Interviewer: The target is a probable chorismate pyruvate-lyase from Alteromonadaceae.

Target sequence: MLDTSSLTERLQAHCRQFSVQVIGQARCALSVEETQKLGGIKEAVVREVILLGDGVPWVYARSVLPISMCEGAGAAFDGLGSQPLGKILFNDARFVRAPFELGRVTAPSELHTNWVNDAHMPLWGRRSVFHFEQQRLMVAEIFLPASPAYKHVVQGIHESI

Starting minibinder: HLTLAEQVALFALQNPAEILRRIENGEAIIVPGFDFETLPKDDPDWEEALEVVQELAGKEKPQ

The predicted pose of the binder on its target:
């Protein structure tokens, strides 16, 4: 089972209702770093979703997908809609996931700078490159502060009061 | 001044029902300029970050 599937299964175990909300999908120019990670492509379809547990946003996911995999008949992600990307990645053995990178998004950032109470707290996440034939795609998952992923941090804060 | 991405993050933290309503009304956004910083293994926050990720993503080890 792919890690993306494992995340979905674990999120579903933490809530009564798991849902996916697409917040954007468009062709975007890539950063230099994204271009390097993806073997030189300079434009891709970027898909952004929020994963929710019981209507509460828990994970921001950004997928960077080669245009040829999203557009045209028979494209691997054609008609993706609101499906979790992990289901597609899990059900097709041609996707090979590299081990994930651990990372953060720090303030100031577009995910951060409106946090009213803790705008300087880093957001933790992971990012994986997937290989499909001669192509690469990339998925980043950033855990949002209301997520149970932070229970040890929230628990520590409460105990110190 | 909030960017559209900042508005989504703020609403996701404080107003989950409102975020869903905005998305349903065609106010969905792309977060521009996403800046993911890969942690080196000697980063002082490595263990905290790993623990957070593993809480939901499982016990797989990073690169």
């Amino acid at each position: 089972m792919l890690d993306t599937s494992s995340l979905t299964e674990r999120l579903q175990a933490h809530c009564r209702q798991f849902s996916v909300q697409v917040i954007g999908q468009a062709r975007c120019a890539l950063s230099v770093e994204e271009t390097q990670k993806l073997g030189g492509i300079k434009e891709a379809v970027v898909r952004e979703v929020i994963l929710l547990g019981d209507g509460v946003p828990w994970v921001y996911a950004r997928s960077v997908l080669p245009i040829s995999m999203c557009e045209g008949a028979g494209a691997a992600f054609d008609g993706l809609g609101s499906q979790p990307l992990g289901k597609i990645l899990f059900n097709d053995a041609r996707f090979v996931r590299a081990p994930f990178e651990l990372g953060r998004v720090t303030a100031p950032s577009e995910l951060h700078t409106n946090w009213v109470n803790d705008a300087h707290m880093p957001l933790w996440g992971r990012r994986s490159v997937f290989h499909f034939e001669q192509q690469r795609l990339m998925v980043a998952e950033i855990f949002l502060p209301a997520s149970p992923a932070y229970k040890h941090v929230v628990q520590g804060i409460h105990e110190s009061i | 001044h909030l960017t559209l991405a900042e508005q989504v993050a703020l609403f996701a933290l404080q107003n989950p029902a409102e975020i869903l309503r905005r998305i349903e009304n065609g106010e969905a956004i792309i977060v521009p300029g996403f800046d993911f910083e890969t942690l080196p293994k000697d980063d002082p926050d490595w263990e905290e970050a790993l623990e957070v990720v593993q809480e939901l993503a499982g016990k797989e080890k990073p690169q």

Designer: All structures and outcomes here are computed predictions, and none has been measured.

Interviewer: What does L20M/E51R do?

Designer: It performs about the same in silico, so the start remains the running best. The pose shifts, and position 20, in the binder's first helix, trades the target's L52 for C70. In the second helix, E51 rests against the target's H152, while arginine finds no steady partner. Neither original contact seems essential.

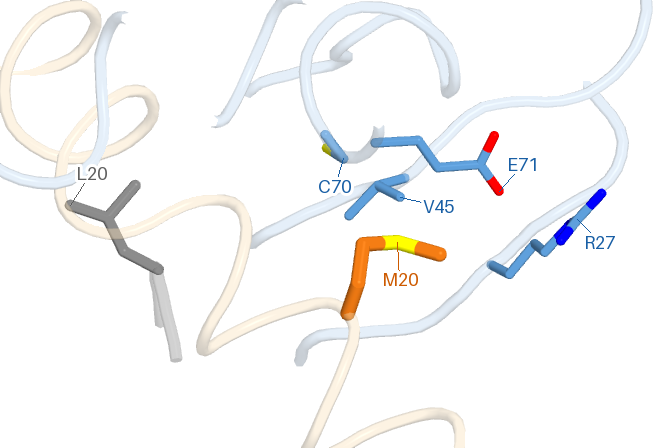
L20M near the target's R27, V45, C70 and E71, with the old binder laid onto the new pose; close-ups show old side chains gray, new ones orange and target residues blue. Here and below, any dashes link polar atoms that lie close in one sampled model; the discussion ignores those that don't recur across predictions.

Interviewer: And L10F/I23W/A49Q?

Designer: That mutant is far less likely to bind, by the model, and has no reliable pose. Beforehand, L10 has no steady partner, I23 touches the target's Q21, and A49 sits against its L102 and W124. Glutamine may crowd that hydrophobic spot, but all three side chains grow, so any could be responsible.

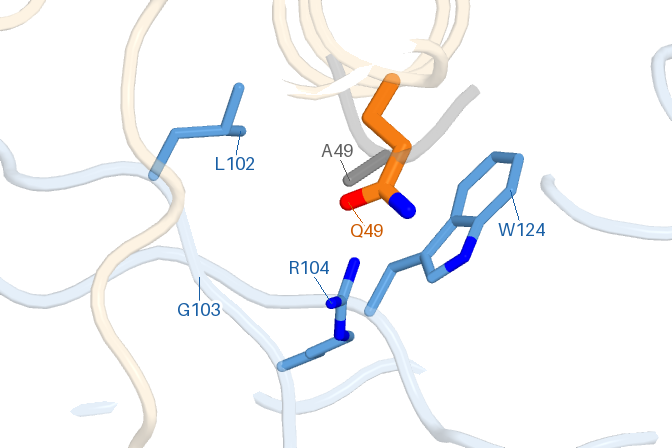
A49Q with the target's L102, G103, R104 and W124.

Interviewer: How does L13V/L56P fare?

Designer: It underperforms in silico. Position 13 has no steady contact either way. L56, in the second helix, nestles among the target's L11, H14, F143, P148 and A149. Proline keeps L11 and makes other contacts in a shifted pose, but gives up H14 and F143. It plausibly fills the site less well and strains the helix.

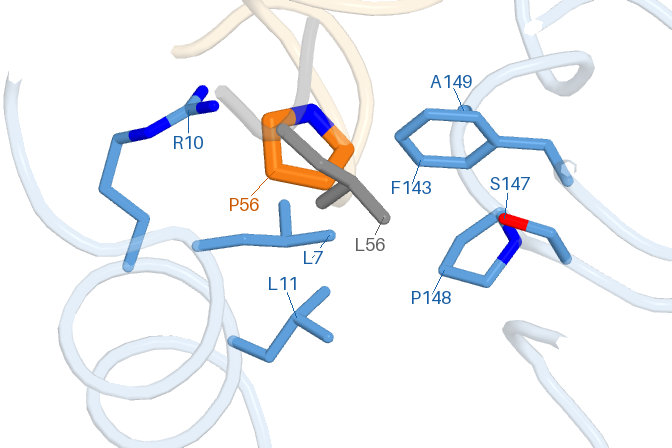
L56P with the target's L7, R10, L11, F143 and A149.

Interviewer: What about E6V/P16R/E51W?

Designer: The model finds it about as likely to bind as the running best. Position 6 stays unengaged. R16 exchanges proline's contact with the target's V56 for L52, P57 and a hydrogen bond to the G55 backbone, while W51 keeps the target's H152. Contacts come and go elsewhere, with no net benefit.

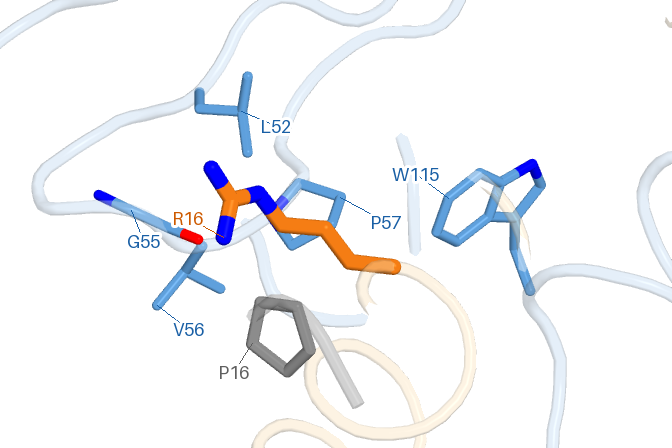
P16R with the target's L52, G55, V56 and P57.

Interviewer: And I23L/E48I/Q63D?

Designer: Predicted binding is essentially unchanged. The pose moves and L23 loses the target's Q21. I48 still lies against the target's W124 without glutamate's hydrogen bond, suggesting that bond is dispensable here. D63 retains the target's P99 and the bond to F100, which uses only backbone atoms.

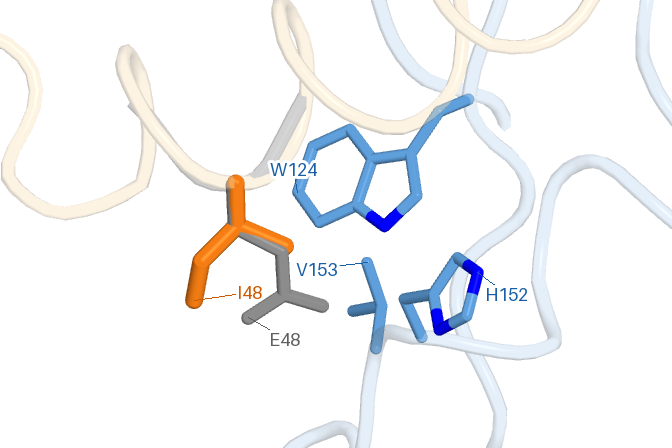
E48I with the target's W124, H152 and V153.

Interviewer: What happens with F36R/L39T?

Designer: It is expected to be a much weaker binder, with no dependable pose. Both positions lie in the binder's long loop. F36 covers the target's strands at G103, G125, R126, R127 and I142. L39 contacts L102, G103, R104 and W124, and bonds backbone to backbone with L102. Arginine brings positive charge near target arginines and threonine offers less hydrophobic surface, so either could be costly.

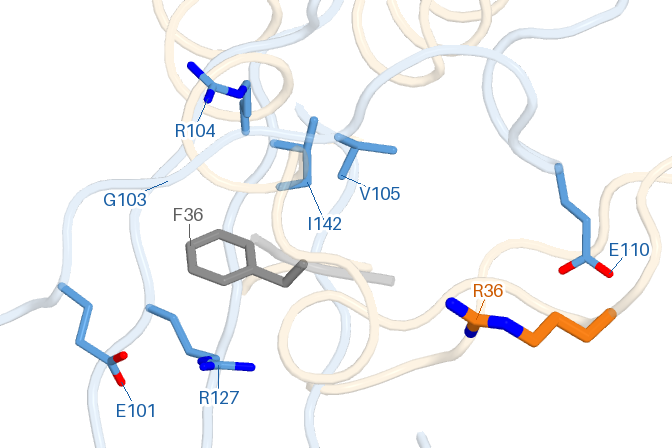
F36R laid onto the earlier design's pose, near the target's G103, R104, R127 and I142.

Interviewer: What does I29V/D45P give?

Designer: It underperforms badly in silico, and the model cannot place it with confidence. I29, in the loop, only grazes the target's I23 and E48. D45, in the second helix, forms a salt bridge with the target's R104 and leans on W124. Proline removes that charge and may distort the helix, though its effect isn't isolated.

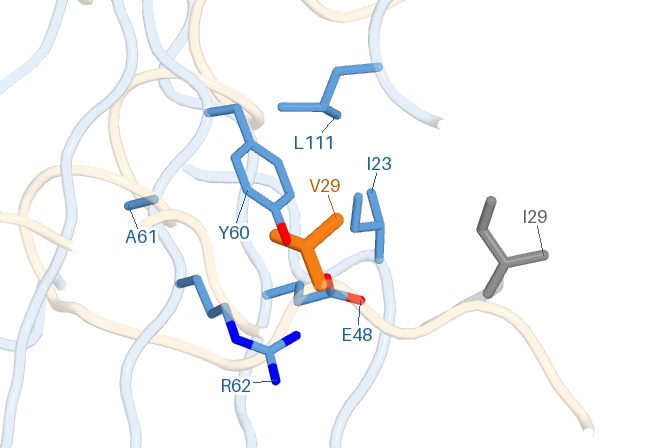
I29V laid onto the earlier design's pose, near the target's I23, E48, Y60 and R62.

Interviewer: And I30N/D45I/E55L?

Designer: By the model, it is far less likely to bind and lacks a credible pose. A polar side chain replaces I30, which lies against the target's G24 and E48. The acids that pair D45 with the target's R104 and E55 with its K151 both go. The losses may add up, but their shares are unknown.

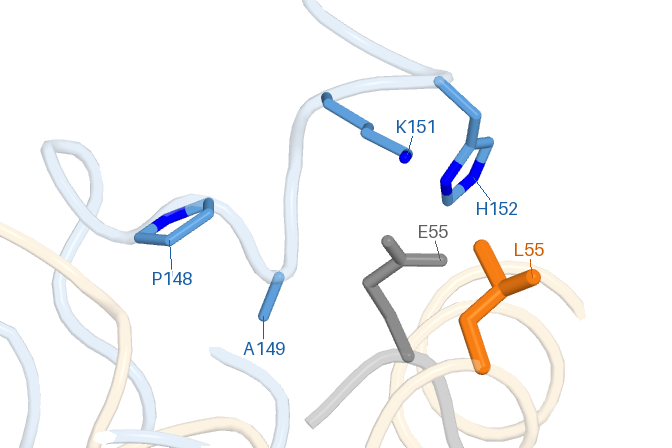
E55L laid onto the earlier design's pose, near the target's P148, A149, K151 and H152.

Interviewer: How about V53F/P62V?

Designer: A weaker binder is expected. V53, in the second helix, fits among the target's F100, L102, G125, R126 and F143. Phenylalanine loses G125 and F143 despite being larger, which suggests a poor fit. In the binder's tail, V62 keeps the target's L102 but lets go of F100.

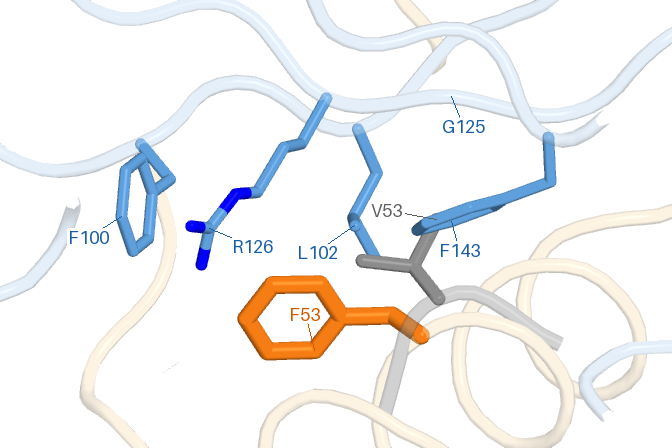
V53F with the target's F100, L102, G125, R126 and F143.

Interviewer: And I23L/L50A/V53L?

Designer: It underperforms by a wide margin in silico, with no trustworthy pose. I23L was tolerated in an earlier combination, and L50 only brushes the target's L102. I suspect V53L, since both larger residues tried there accompany setbacks, although shortening L50 could also destabilize the binder.

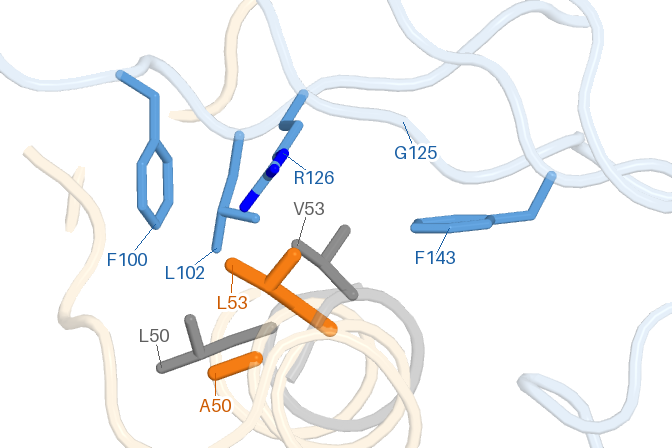
V53L and L50A with the target's F100, L102, G125, R126 and F143.

Interviewer: What does F34M/D45Y do?

Designer: It comes out level in silico, so the start is still the running best. In a shifted pose, the loop's M34 keeps the target's R62, V105 and I142 but loses Y60 and A140. Y45 retains the target's W124 without the R104 salt bridge. Losing that bridge alone therefore seems insufficient to explain the earlier D45 mutants.

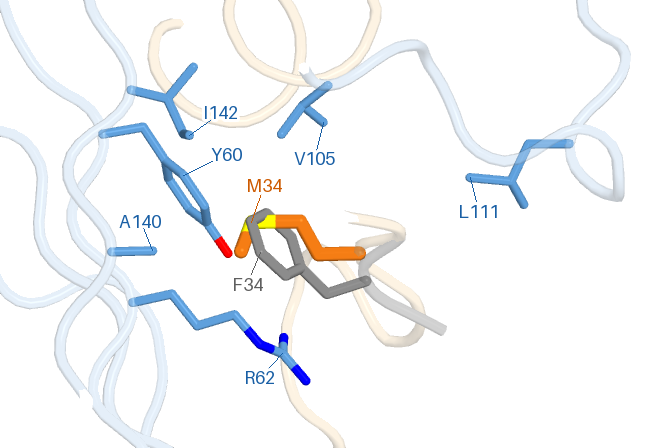
F34M with the target's Y60, R62, V105, A140 and I142.

Interviewer: What about P16A/P32F?

Designer: This mutant is more likely to bind, by the model, and becomes the running best. P32, in the loop, touches only the target's E110. Phenylalanine also reaches I23, E48, N114 and W115, and its backbone hydrogen-bonds to E48. The pose shifts: position 16 moves from the target's V56 to C70, and the binder's L4 gains the target's E141 and F143. The ring plausibly adds an anchor, but removing either proline could help the binder settle differently.

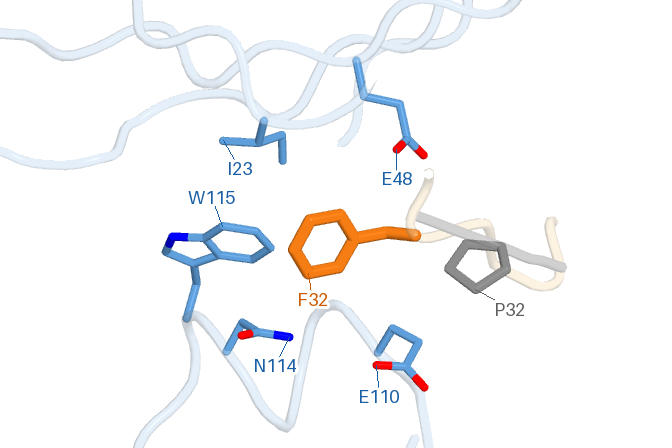
P32F with the target's I23, E48, E110, N114 and W115.

Interviewer: On that background, how does L13Y/I19K/E60P do?

Designer: It is expected to bind much more weakly. In the first helix, L13 now contacts the target's M69, and I19 its Q25 and R47. Y13 has no steady partner, and K19 pairs with the target's E110 in an altered pose. P60 loses the target's F100 and a salt bridge to R126. The binder's L2 and L4 also lose contacts, suggesting a displaced first helix.

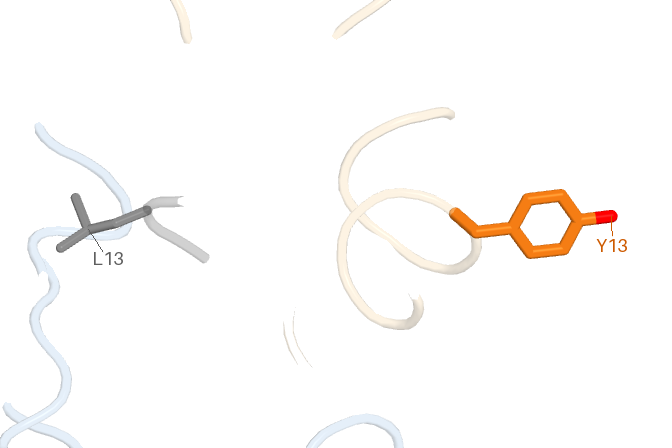
L13Y with the old binder laid onto the new pose and no target residue near enough to draw.

Interviewer: And L4I/L20D/W46N?

Designer: In silico, it underperforms severely. The pose changes, and I4 leaves the target's E141 and F143, merely skimming N114. D20 loses leucine's contact with the target's C70, while N46 hardly reaches L102, where tryptophan sat. Replacing hydrophobic side chains with small polar ones may hurt both the interface and the fold.

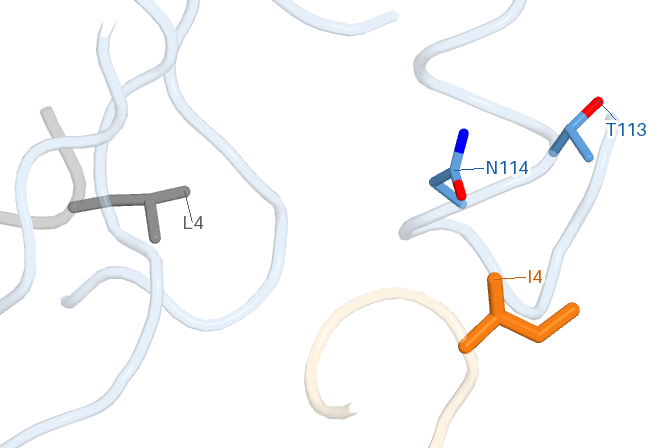
L4I near the target's T113 and N114, with the old binder laid onto the new pose.

Interviewer: What happens with Q7K/I29F/E48R?

Designer: The model rates it less likely to bind. Q7 contacts the target's S6 and L7 and bonds to the E9 backbone, all of which lysine gives up. F29 keeps the target's G24 but loses Q25 and its backbone pairing. R48 keeps the target's V153 but leaves W124. Since isoleucine kept W124 and was tolerated, that packing may matter more than the hydrogen bond.

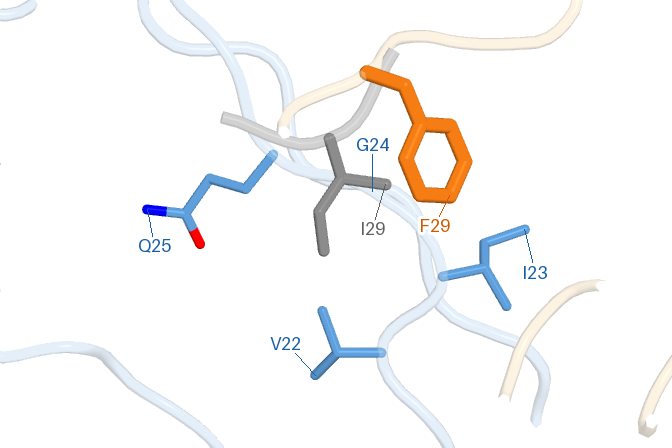
I29F with the target's V22, I23, G24 and Q25.

Interviewer: And A49G/Q63Y?

Designer: It is predicted to be a weaker binder. Glycine lacks the methyl that meets the target's W124, and it tends to loosen helices. Y63 keeps the backbone bond to the target's F100 and adds P99 and E101, yet the pair loses ground. G49 seems the likelier cause.

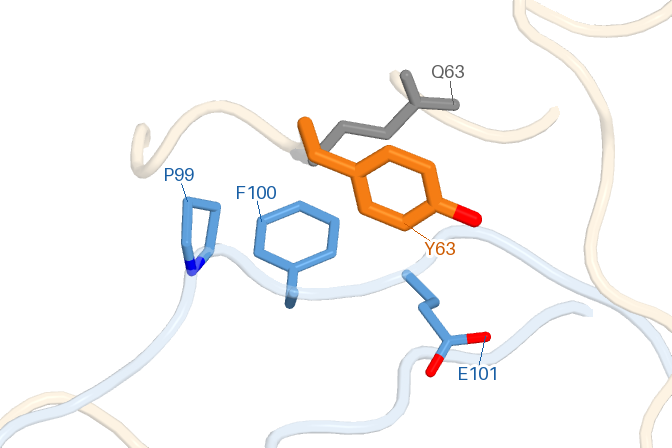
Q63Y with the target's P99, F100 and E101.

Interviewer: How does Q7F/V8T/F11D fare?

Designer: It outperforms in silico and takes over as the running best. All three lie in the first helix. F7 settles against the target's L2, L7, F18 and V20, much of the hydrophobic patch that F11 covered. D11 turns contact with the target's R47 into a salt bridge. T8 loses the target's A61, keeps V139 and hydrogen-bonds to E141. The mutations look complementary, so none earns the credit alone.

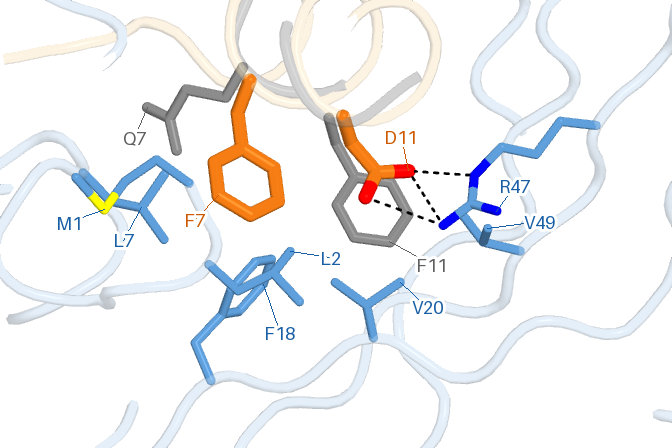
Q7F and F11D with the target's L2, L7, F18, V20 and R47.

Interviewer: From there, what does E6N/F34W do?

Designer: It is far less likely to bind, by the model. E6 only skims the target's R97 and F130, and N6 has no steady contact. W34 keeps phenylalanine's partners, the target's Y60, R62, V105, L111 and I142, and adds a hydrogen bond to Y60. Yet the pose shifts and the binder's L4 and A5 lose contacts. The larger ring may push the binder aside, but the local contacts don't explain the drop.

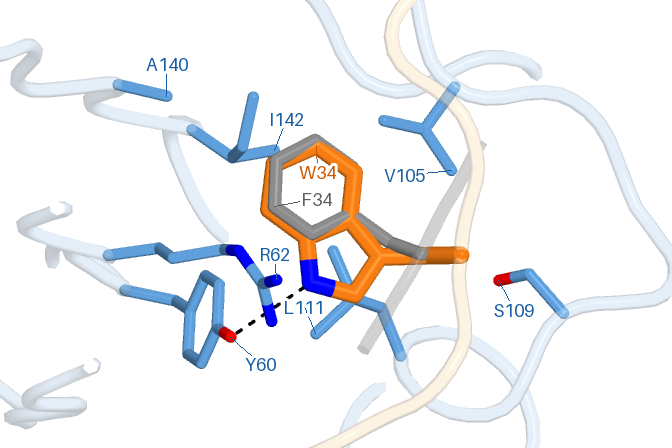
F34W with the target's Y60, R62, V105, L111 and I142.

Interviewer: Which design is best overall?

Designer: The one carrying P16A/P32F and Q7F/V8T/F11D. It far outperforms the start in silico, with a confidently predicted interface.

Its sequence: HLTLAEFTALDALQNAAEILRRIENGEAIIVFGFDFETLPKDDPDWEEALEVVQELAGKEKPQ

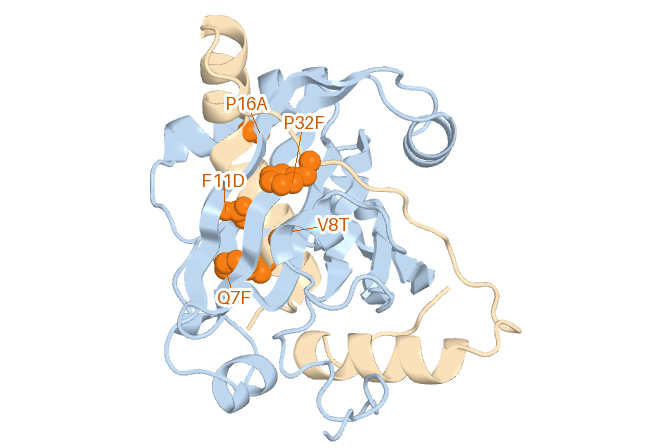
The whole final complex, with the target pale blue, the binder pale orange and side chains that differ from the start as orange spheres.

Interviewer: What does this target want from a binder?

Designer: The predictions favor hydrophobic anchors of the right size across both helices and the loop, though every inference comes from combined mutations. In the first helix, that means L4 by the target's F143, L13 by M69 and an aromatic at 7 by F18 and V20. Beside them, a hydroxyl at 8 suits the target's E141 and an acid at 11 its R47.

In the loop, they favor phenylalanine at 32 by the target's W115, with F34, F36 and L39 covering its strands and I29 pairing with its Q25 backbone. In the second helix, they favor alanine at 49 against the target's W124, valine at 53 near F100 and L102, and leucine at 56 near L11 and F143.

They argue against extra bulk at 34, 49 and 53, charged or small polar replacements for the loop's hydrophobic anchors, and proline at 45 or 56 or glycine at 49 in the second helix.